User: The target is an MD-2-related lipid-recognition domain-containing protein from Streptomycetaceae.

Target sequence: MAITWTNAGSSDHLKVSDVSFDPQTPVKGKDLTVTLTGTLNTDVTSGEARSTLKYGIITVLKQNEPLDAAAAGPYAPQIVIPIPADSPSGSYMGSVGLTDQNDQEIACINLSLSLS

Starting nanobody, numbered sequentially: QVQLVESGGGLAKPGGSLRLSCVATGTIYRINDMGWYRQAPGKDRELVAEITSSGAPTYADSVKGRFTISRDDAKNAVYLQMSDLKSEDTAVYYCNIEDEIKYGKRQLYFVYWGQGTRVTVSS

Predicted structure:
């Protein structure tokens, strides 16, 4: 089952052209790497990536990690979402938000995935 | 491998009081925030109260002044003292905890939920 995504951002500094997933189908017990590919319209000197994962309406994971500096231009940050081996089967909703040193939005995407 | 067990629910009359308890057991790295949520029939689960690792509480407007959250880190427990109960407080109450794990520069919070304890407020 393929992971789908939507752009949930507004006034983003990163014009997202694609979001890719490794593995392309989520697997219990295997980390899911999410790559947001796009073009930055401004320099980023620091920032933060914040991720959530929900099973139905229940939050099961939250994480944050610092972003490295990046100059304006091509930019493809990667976010790793752990998927525990004992995760229940069913539908999950995810969110990945990136903010810069001024707490301004770089990007925000929503994810929809299923675990078998 | 974390289990949360809620207790203390039951039947109360309007104006009454109940104290909910939630104890976490299992392989816990570092408990961060702890909280209580509730879900009435046909409604979404909503935040009731949350307490940070430093002891700072946050309450839903509907329960401010009536409910008090507290934690006992030695027991891995979170409590909800409910006073001046109203019929709209009727719900299944769930506790949660965030187990904080650092992995390099990444900060992960796995969120665990209890099975729920029913609170019924009726005259």
């Amino acid at each position: 089952m393929a992971i789908t995504w939507t752009n949930a951002g507004s006034s983003d500094h990163l014009k997202v052209s694609d979001v890719s997933f490794d593995p392309q189908t989520p697997v219990k017990g295997k980390d899911l790497t999410v790559t947001l590919t796009g073009t930055l319209n401004t320099d980023v000197t620091s920032g933060e990536a914040r991720s959530t994962l929900k099973y139905g309406i229940i939050t099961v994971l939250k994480q944050n990690e610092p972003l490295d500096a990046a100059a304006a231009g091509p930019y493809a940050p990667q976010i790793v979402i752990p998927i525990p081996a004992d995760s229940p089967s069913g539908s999950y909703m995810g969110s990945v938000g990136l903010t810069d040193q001024n707490d301004q939005e770089i990007a925000c995407i929503n994810l929809s995935l299923s675990l078998s | 491998q974390v289990q949360l067990v809620e207790s203390g629910g039951g039947l109360a009359k309007p104006g009454g009081s109940l104290r909910l308890s939630c104890v976490a057991t299992g392989t816990i790295y570092r408990i961060n925030d702890m909280g209580w949520y509730r879900q009435a029939p046909g409604k979404d689960r909503e935040l009731v109260a949350e307490i940070t690792s430093s002891g700072a509480p946050t309450y839903a407007d509907s329960v401010k002044g009536r409910f008090t959250i507290s934690r006992d880190d030695a027991k891995n427990a979170v409590y909800l003292q409910m006073s001046d109960l109203k019929s709209e407080d009727t719900a299944v109450y769930y506790c949660n905890i965030e187990d904080e794990i650092k992995y390099g520069k990444r900060q992960l919070y796995f969120v665990y939920w209890g099975q729920g304890t029913r609170v019924t407020v009726s005259s």

Expert: All structures and binding effects discussed here are computed, not measured.

User: Should I prioritize Q107T when choosing which binders to make?

Expert: There is no particular reason to; predicted binding is about the same. Q107, in the binder's CDR3, makes a backbone-to-backbone hydrogen bond with N64 on a target strand. Threonine keeps that bond, which needs no specific side chain. The parent sequence retains Q107.

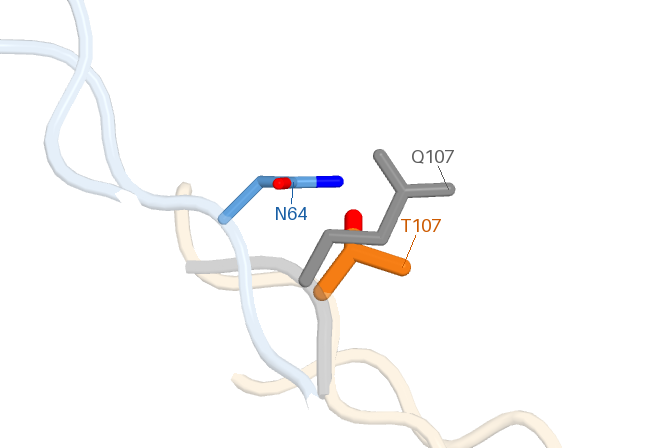
Q107T beside target N64, with the old side chain gray, the new one orange and target residues blue. Throughout, dashed lines are the polar contacts of just the one model drawn; a bond that most other predictions lack is treated as absent in the text.

User: Does K105R make this a weaker binder?

Expert: No, it is predicted to be a stronger one. K105 in CDR3 rests against target P66. Arginine keeps that contact and adds a salt bridge to D68 in a target loop, probably because its longer reach and broad guanidinium group suit the carboxylate. K105R joins the parent sequence.

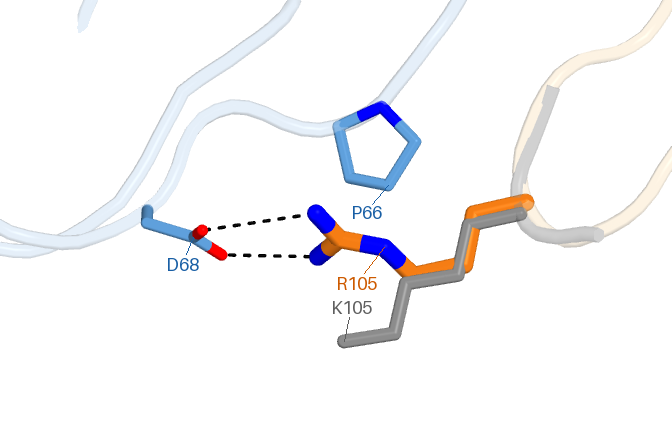
K105R with target P66 and D68.

User: Is V111F expected to be affinity-enhancing or affinity-reducing?

Expert: Neither. V111 in CDR3 lies against target T59 and V60 and pairs with the V60 backbone. Phenylalanine preserves all this and also reaches target L61 and K62, while binder Q1 picks up a contact with target D86. However, binder E98 loses its salt bridge to target K62, so gains and losses may cancel. V111 stays.

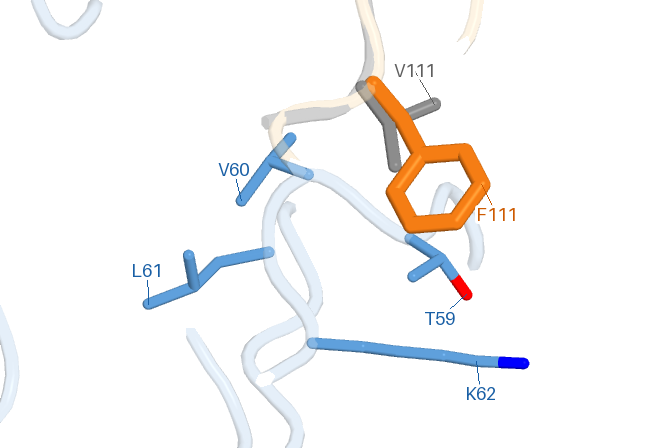
V111F with target T59, V60, L61 and K62.

User: Is the binder improved by E98R+R105Y?

Expert: It appears not; predicted binding is much worse. In the parent sequence, these CDR3 residues form salt bridges, E98 with target K62 and R105 with target D68. The mutant cannot be placed reliably on the target, so its contacts are unknown. Arginine would put like charge near K62, and tyrosine has no charge to offer D68. Either could be responsible, and neither is kept.

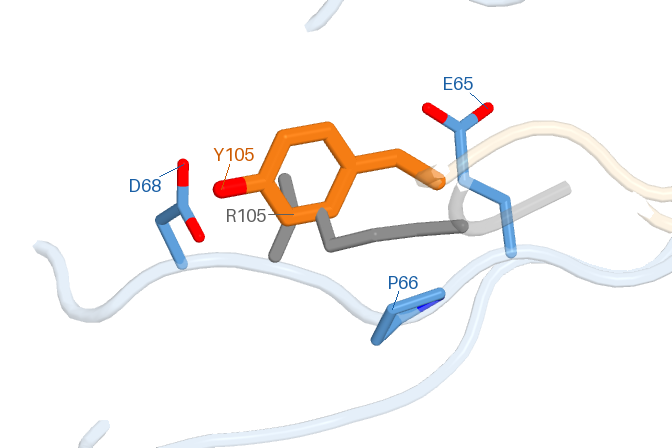
R105Y with target E65, P66 and D68, the mutant overlaid on the parent sequence's pose.

User: Is R105E+R106L a poorer binder than the parent sequence?

Expert: Yes, far poorer in the predictions. Binder R105 contacts target P66 and D68, while its CDR3 neighbor R106 lies against target E65 and V80. No dependable bound structure emerges for the mutant. Replacing two positive charges with an acid and a hydrophobe plausibly clashes with the acidic character of E65 and D68. Both arginines remain.

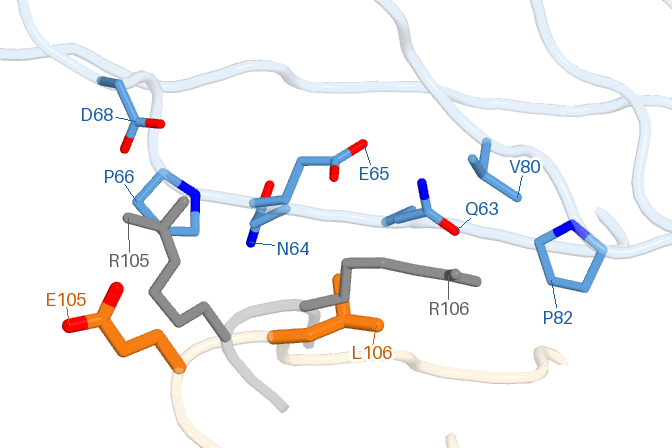
R105E+R106L with target Q63 through P66, D68, V80 and P82.

User: Does R105M+R106M hurt binding?

Expert: Yes, it is predicted to hurt badly. Methionine is long and flexible, so it could imitate arginine's packing against target P66, E65 and V80, but it cannot form the salt bridge to D68. The binding geometry is again unresolved. This suggests that chain length alone is insufficient, though the two positions cannot be judged separately. The parent sequence is unchanged.

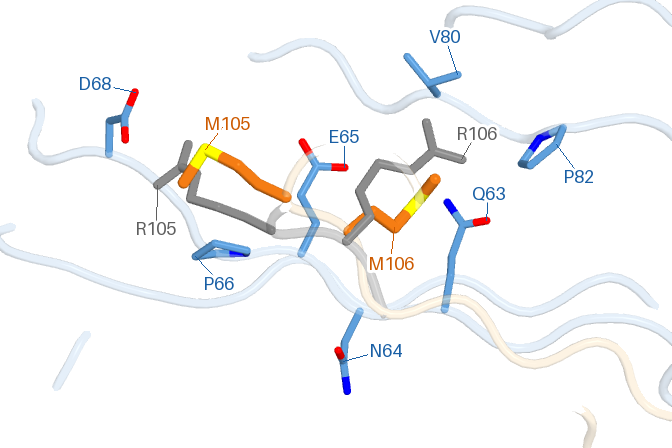
R105M+R106M with target Q63 through P66, D68, V80 and P82.

User: Should I prioritize L108I?

Expert: Yes; predicted binding rises. In the parent sequence, CDR3 residue L108 touches target L61, Q63 and P82. Isoleucine touches only Q63 and P82 in this model, so the contacts don't explain the gain. One possibility is that its beta-branched side chain favors the extended backbone that pairs with the target strand. L108I is carried forward.

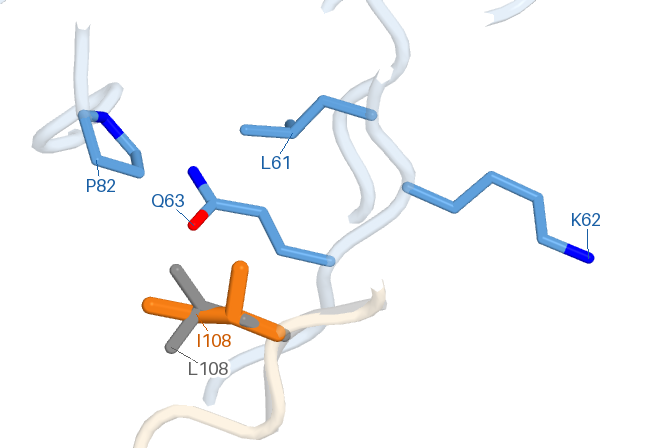
L108I with target L61, K62, Q63 and P82.

User: Does I108Q+F110Y make it a weaker binder?

Expert: Yes, it is modelled as weaker. Binder I108 sits against target Q63 and P82, and F110, also in CDR3, covers target L61, P82 and P84. Glutamine adds a hydrogen bond to Q63 and tyrosine retains L61 and P84, but both lose P82. Binder R106 also gains a salt bridge with target E65. The new polar contacts apparently cannot make up for poorer coverage of this hydrophobic patch. Neither mutation is adopted.

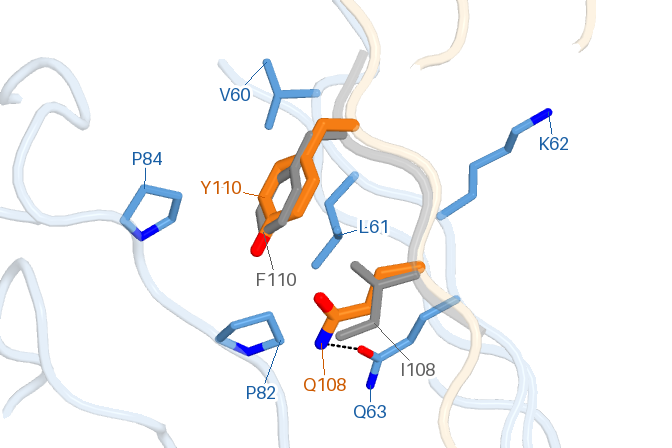
I108Q+F110Y with target V60 through Q63, P82 and P84.

User: Is V111W expected to enhance or reduce affinity?

Expert: It is expected to reduce it. Tryptophan keeps valine's contacts with target T59 and V60 and extends to L61 and K62. Yet binder E98 loses its salt bridge to K62, binder Y109 stops packing against K62, and framework residue W113 loses its hydrogen bond to the target T59 backbone. The large ring seems to disturb more neighbors than phenylalanine does. Valine is retained.

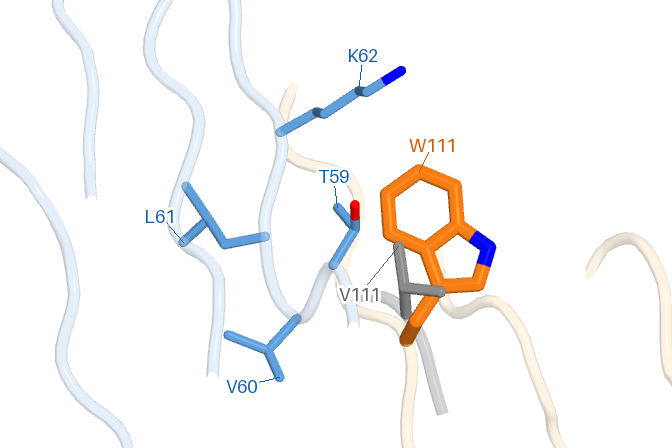
V111W with target T59, V60, L61 and K62.

User: Is the binder improved by R105I?

Expert: It appears not; computed binding falls sharply. Isoleucine still touches target P66, but the salt bridge to target D68 is gone. The starting lysine also lacks that bridge, so the positive charge itself may matter near this acidic surface, in addition to the direct pairing. The parent sequence keeps R105.

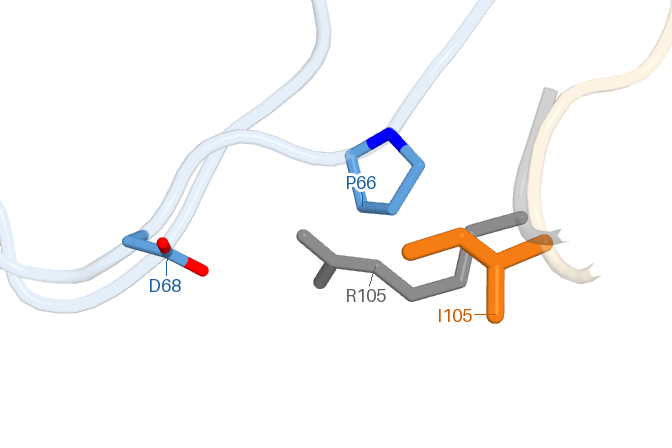
R105I with target P66 and D68.

User: Is the Q107A mutant a poorer binder than the parent sequence?

Expert: No, the two are predicted to be roughly equivalent. Alanine maintains the backbone hydrogen bond with target N64, just as threonine does. Trimming the side chain to a methyl group costs little, which suggests that glutamine's amide contributes little here. Q107A is not carried forward.

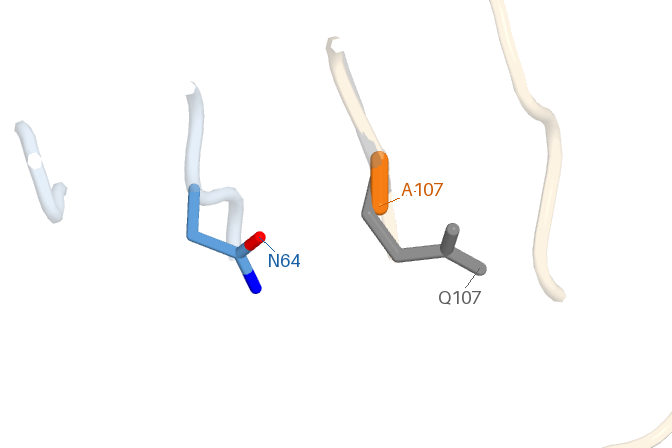
Q107A with target N64.

User: Does R106N+Y109E hurt binding?

Expert: Yes, predicted binding drops a great deal. In the parent sequence, R106 lies against target E65 and V80 and hydrogen-bonds to Q63 and the V80 backbone. The shorter asparagine keeps only the E65 contact. At CDR3 position 109, glutamate preserves the backbone bond to target K62 but loses tyrosine's packing against it, and no salt bridge forms in exchange. Both losses may contribute, and both mutations are dropped.

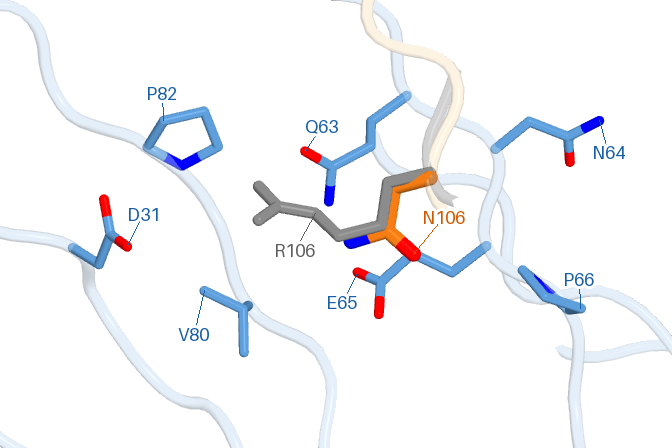
R106N with target D31, Q63 through P66, V80 and P82.

User: Should I prioritize Q107R+Y109L?

Expert: Yes; binding is predicted to improve. R107 keeps the backbone bond with target N64, and L109, like tyrosine, pairs with the target K62 backbone and packs against that residue. The unchanged contacts leave the gain unexplained. Extra positive charge might suit the nearby acidic target residues, or leucine might fit the hydrocarbon part of K62 better, but neither mutation is tested alone. Both enter the parent sequence.

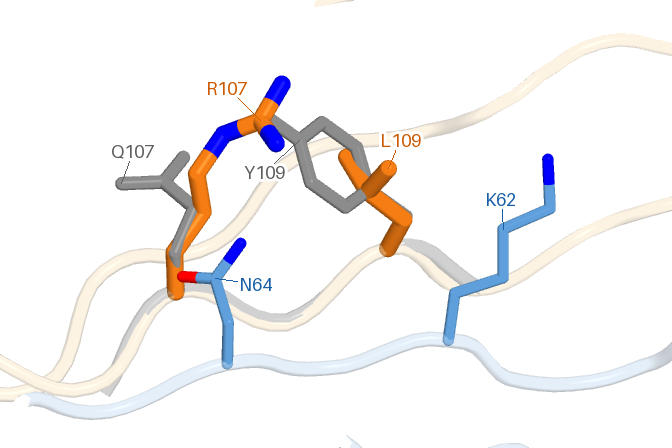
Q107R+Y109L with target K62 and N64.

User: Does T58N make this a weaker binder?

Expert: No, predicted binding is essentially unchanged. Binder position 58 is in CDR2, where neither threonine nor asparagine makes a lasting contact with the target. Exchanging small polar residues away from the interface would be expected to matter little. T58 stays.

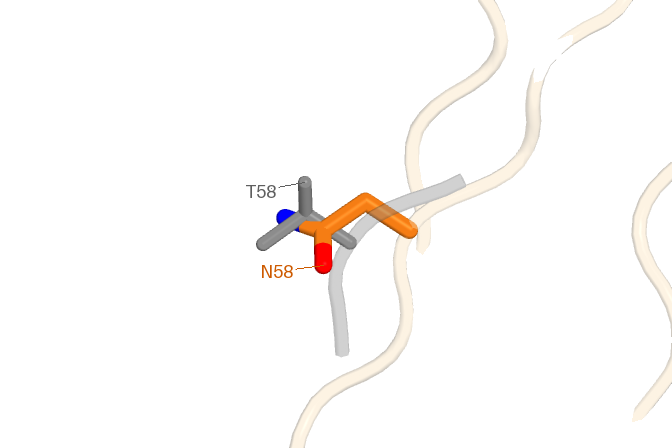
T58N, with no target residue near enough to be drawn.

User: With R107 and L109 in place, is V111W expected to enhance or reduce affinity?

Expert: It is expected to reduce it greatly. Tryptophan again spreads from target T59 and V60 onto L61 and K62 while keeping the V60 backbone bond. Again, binder E98 loses its salt bridge to K62 and binder W113 its bond to the T59 backbone. Seeing these losses in two backgrounds supports the idea that the ring disrupts its surroundings, though they don't explain why the penalty is larger here. V111 remains.

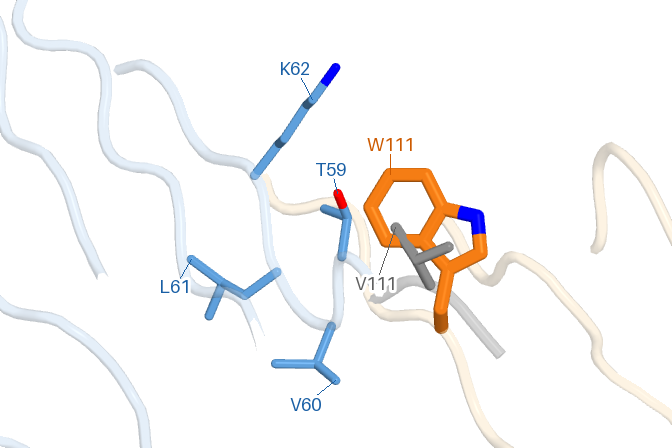
V111W with target T59, V60, L61 and K62.

User: Is the binder improved by V111D?

Expert: It appears not; predicted binding is far worse. Valine packs against target T59 and V60 beside a backbone hydrogen bond, whereas the mutant has no trustworthy bound arrangement to inspect. Aspartate is costly to shield from water and is a poor strand former, so it may undermine both packing and pairing. The mutation is not kept.

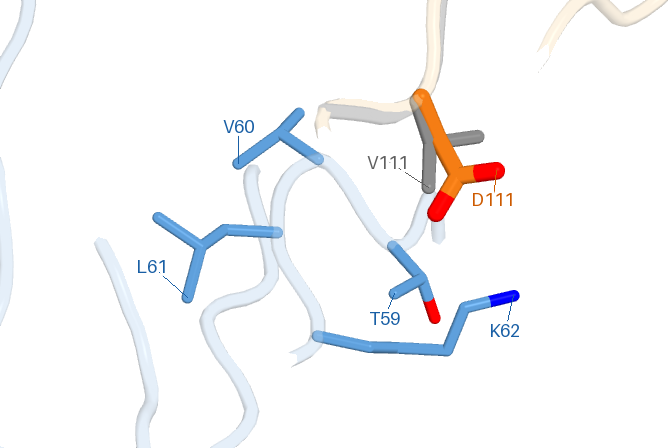
V111D with target T59, V60, L61 and K62.

User: Which design comes out best overall?

Expert: The one carrying K105R+Q107R+L108I+Y109L. It is predicted to bind far better than the starting nanobody, with moderate confidence in the modelled interface.

Final sequence: QVQLVESGGGLAKPGGSLRLSCVATGTIYRINDMGWYRQAPGKDRELVAEITSSGAPTYADSVKGRFTISRDDAKNAVYLQMSDLKSEDTAVYYCNIEDEIKYGRRRILFVYWGQGTRVTVSS

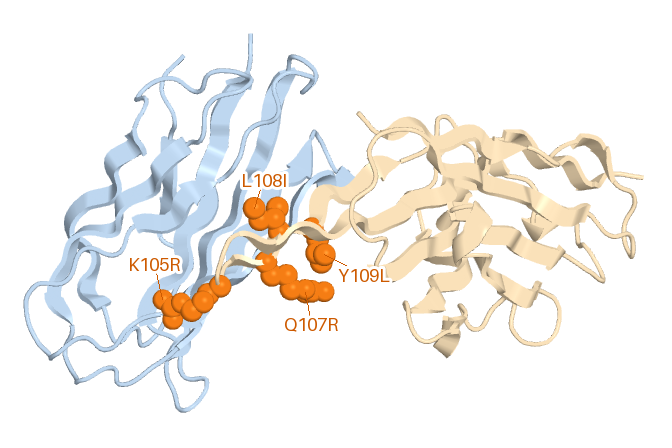
The whole final complex, with the target pale blue, the binder pale orange and side chains that differ from the start as orange spheres.

User: What does this target want from a binder?

Expert: The predictions favor a CDR3 that runs along the target strand, with binder positions 107, 109 and 111 pairing through their backbones with target N64, K62 and V60. Position 107 tolerates varied side chains, and leucine or tyrosine suits 109. Position 111 favors a compact hydrophobe such as valine, with phenylalanine tolerated.

Binder I108 and F110 supply nonpolar cover for the patch formed by target L61, P82 and P84. Arginine is favored at 105 to pair with target D68, and R106 spans target E65 and V80. Binder E98 pairs with target K62, while framework R45 and W113 rest against target I58, with W113 also bonding to the T59 backbone.

The predictions argue against removing the positive charge at 105 and against tryptophan or aspartate at 111. On the less specific evidence of double mutants, they also disfavor replacing R106, reversing the charge at 98, putting an acid at 109, and making 108 and 110 more polar.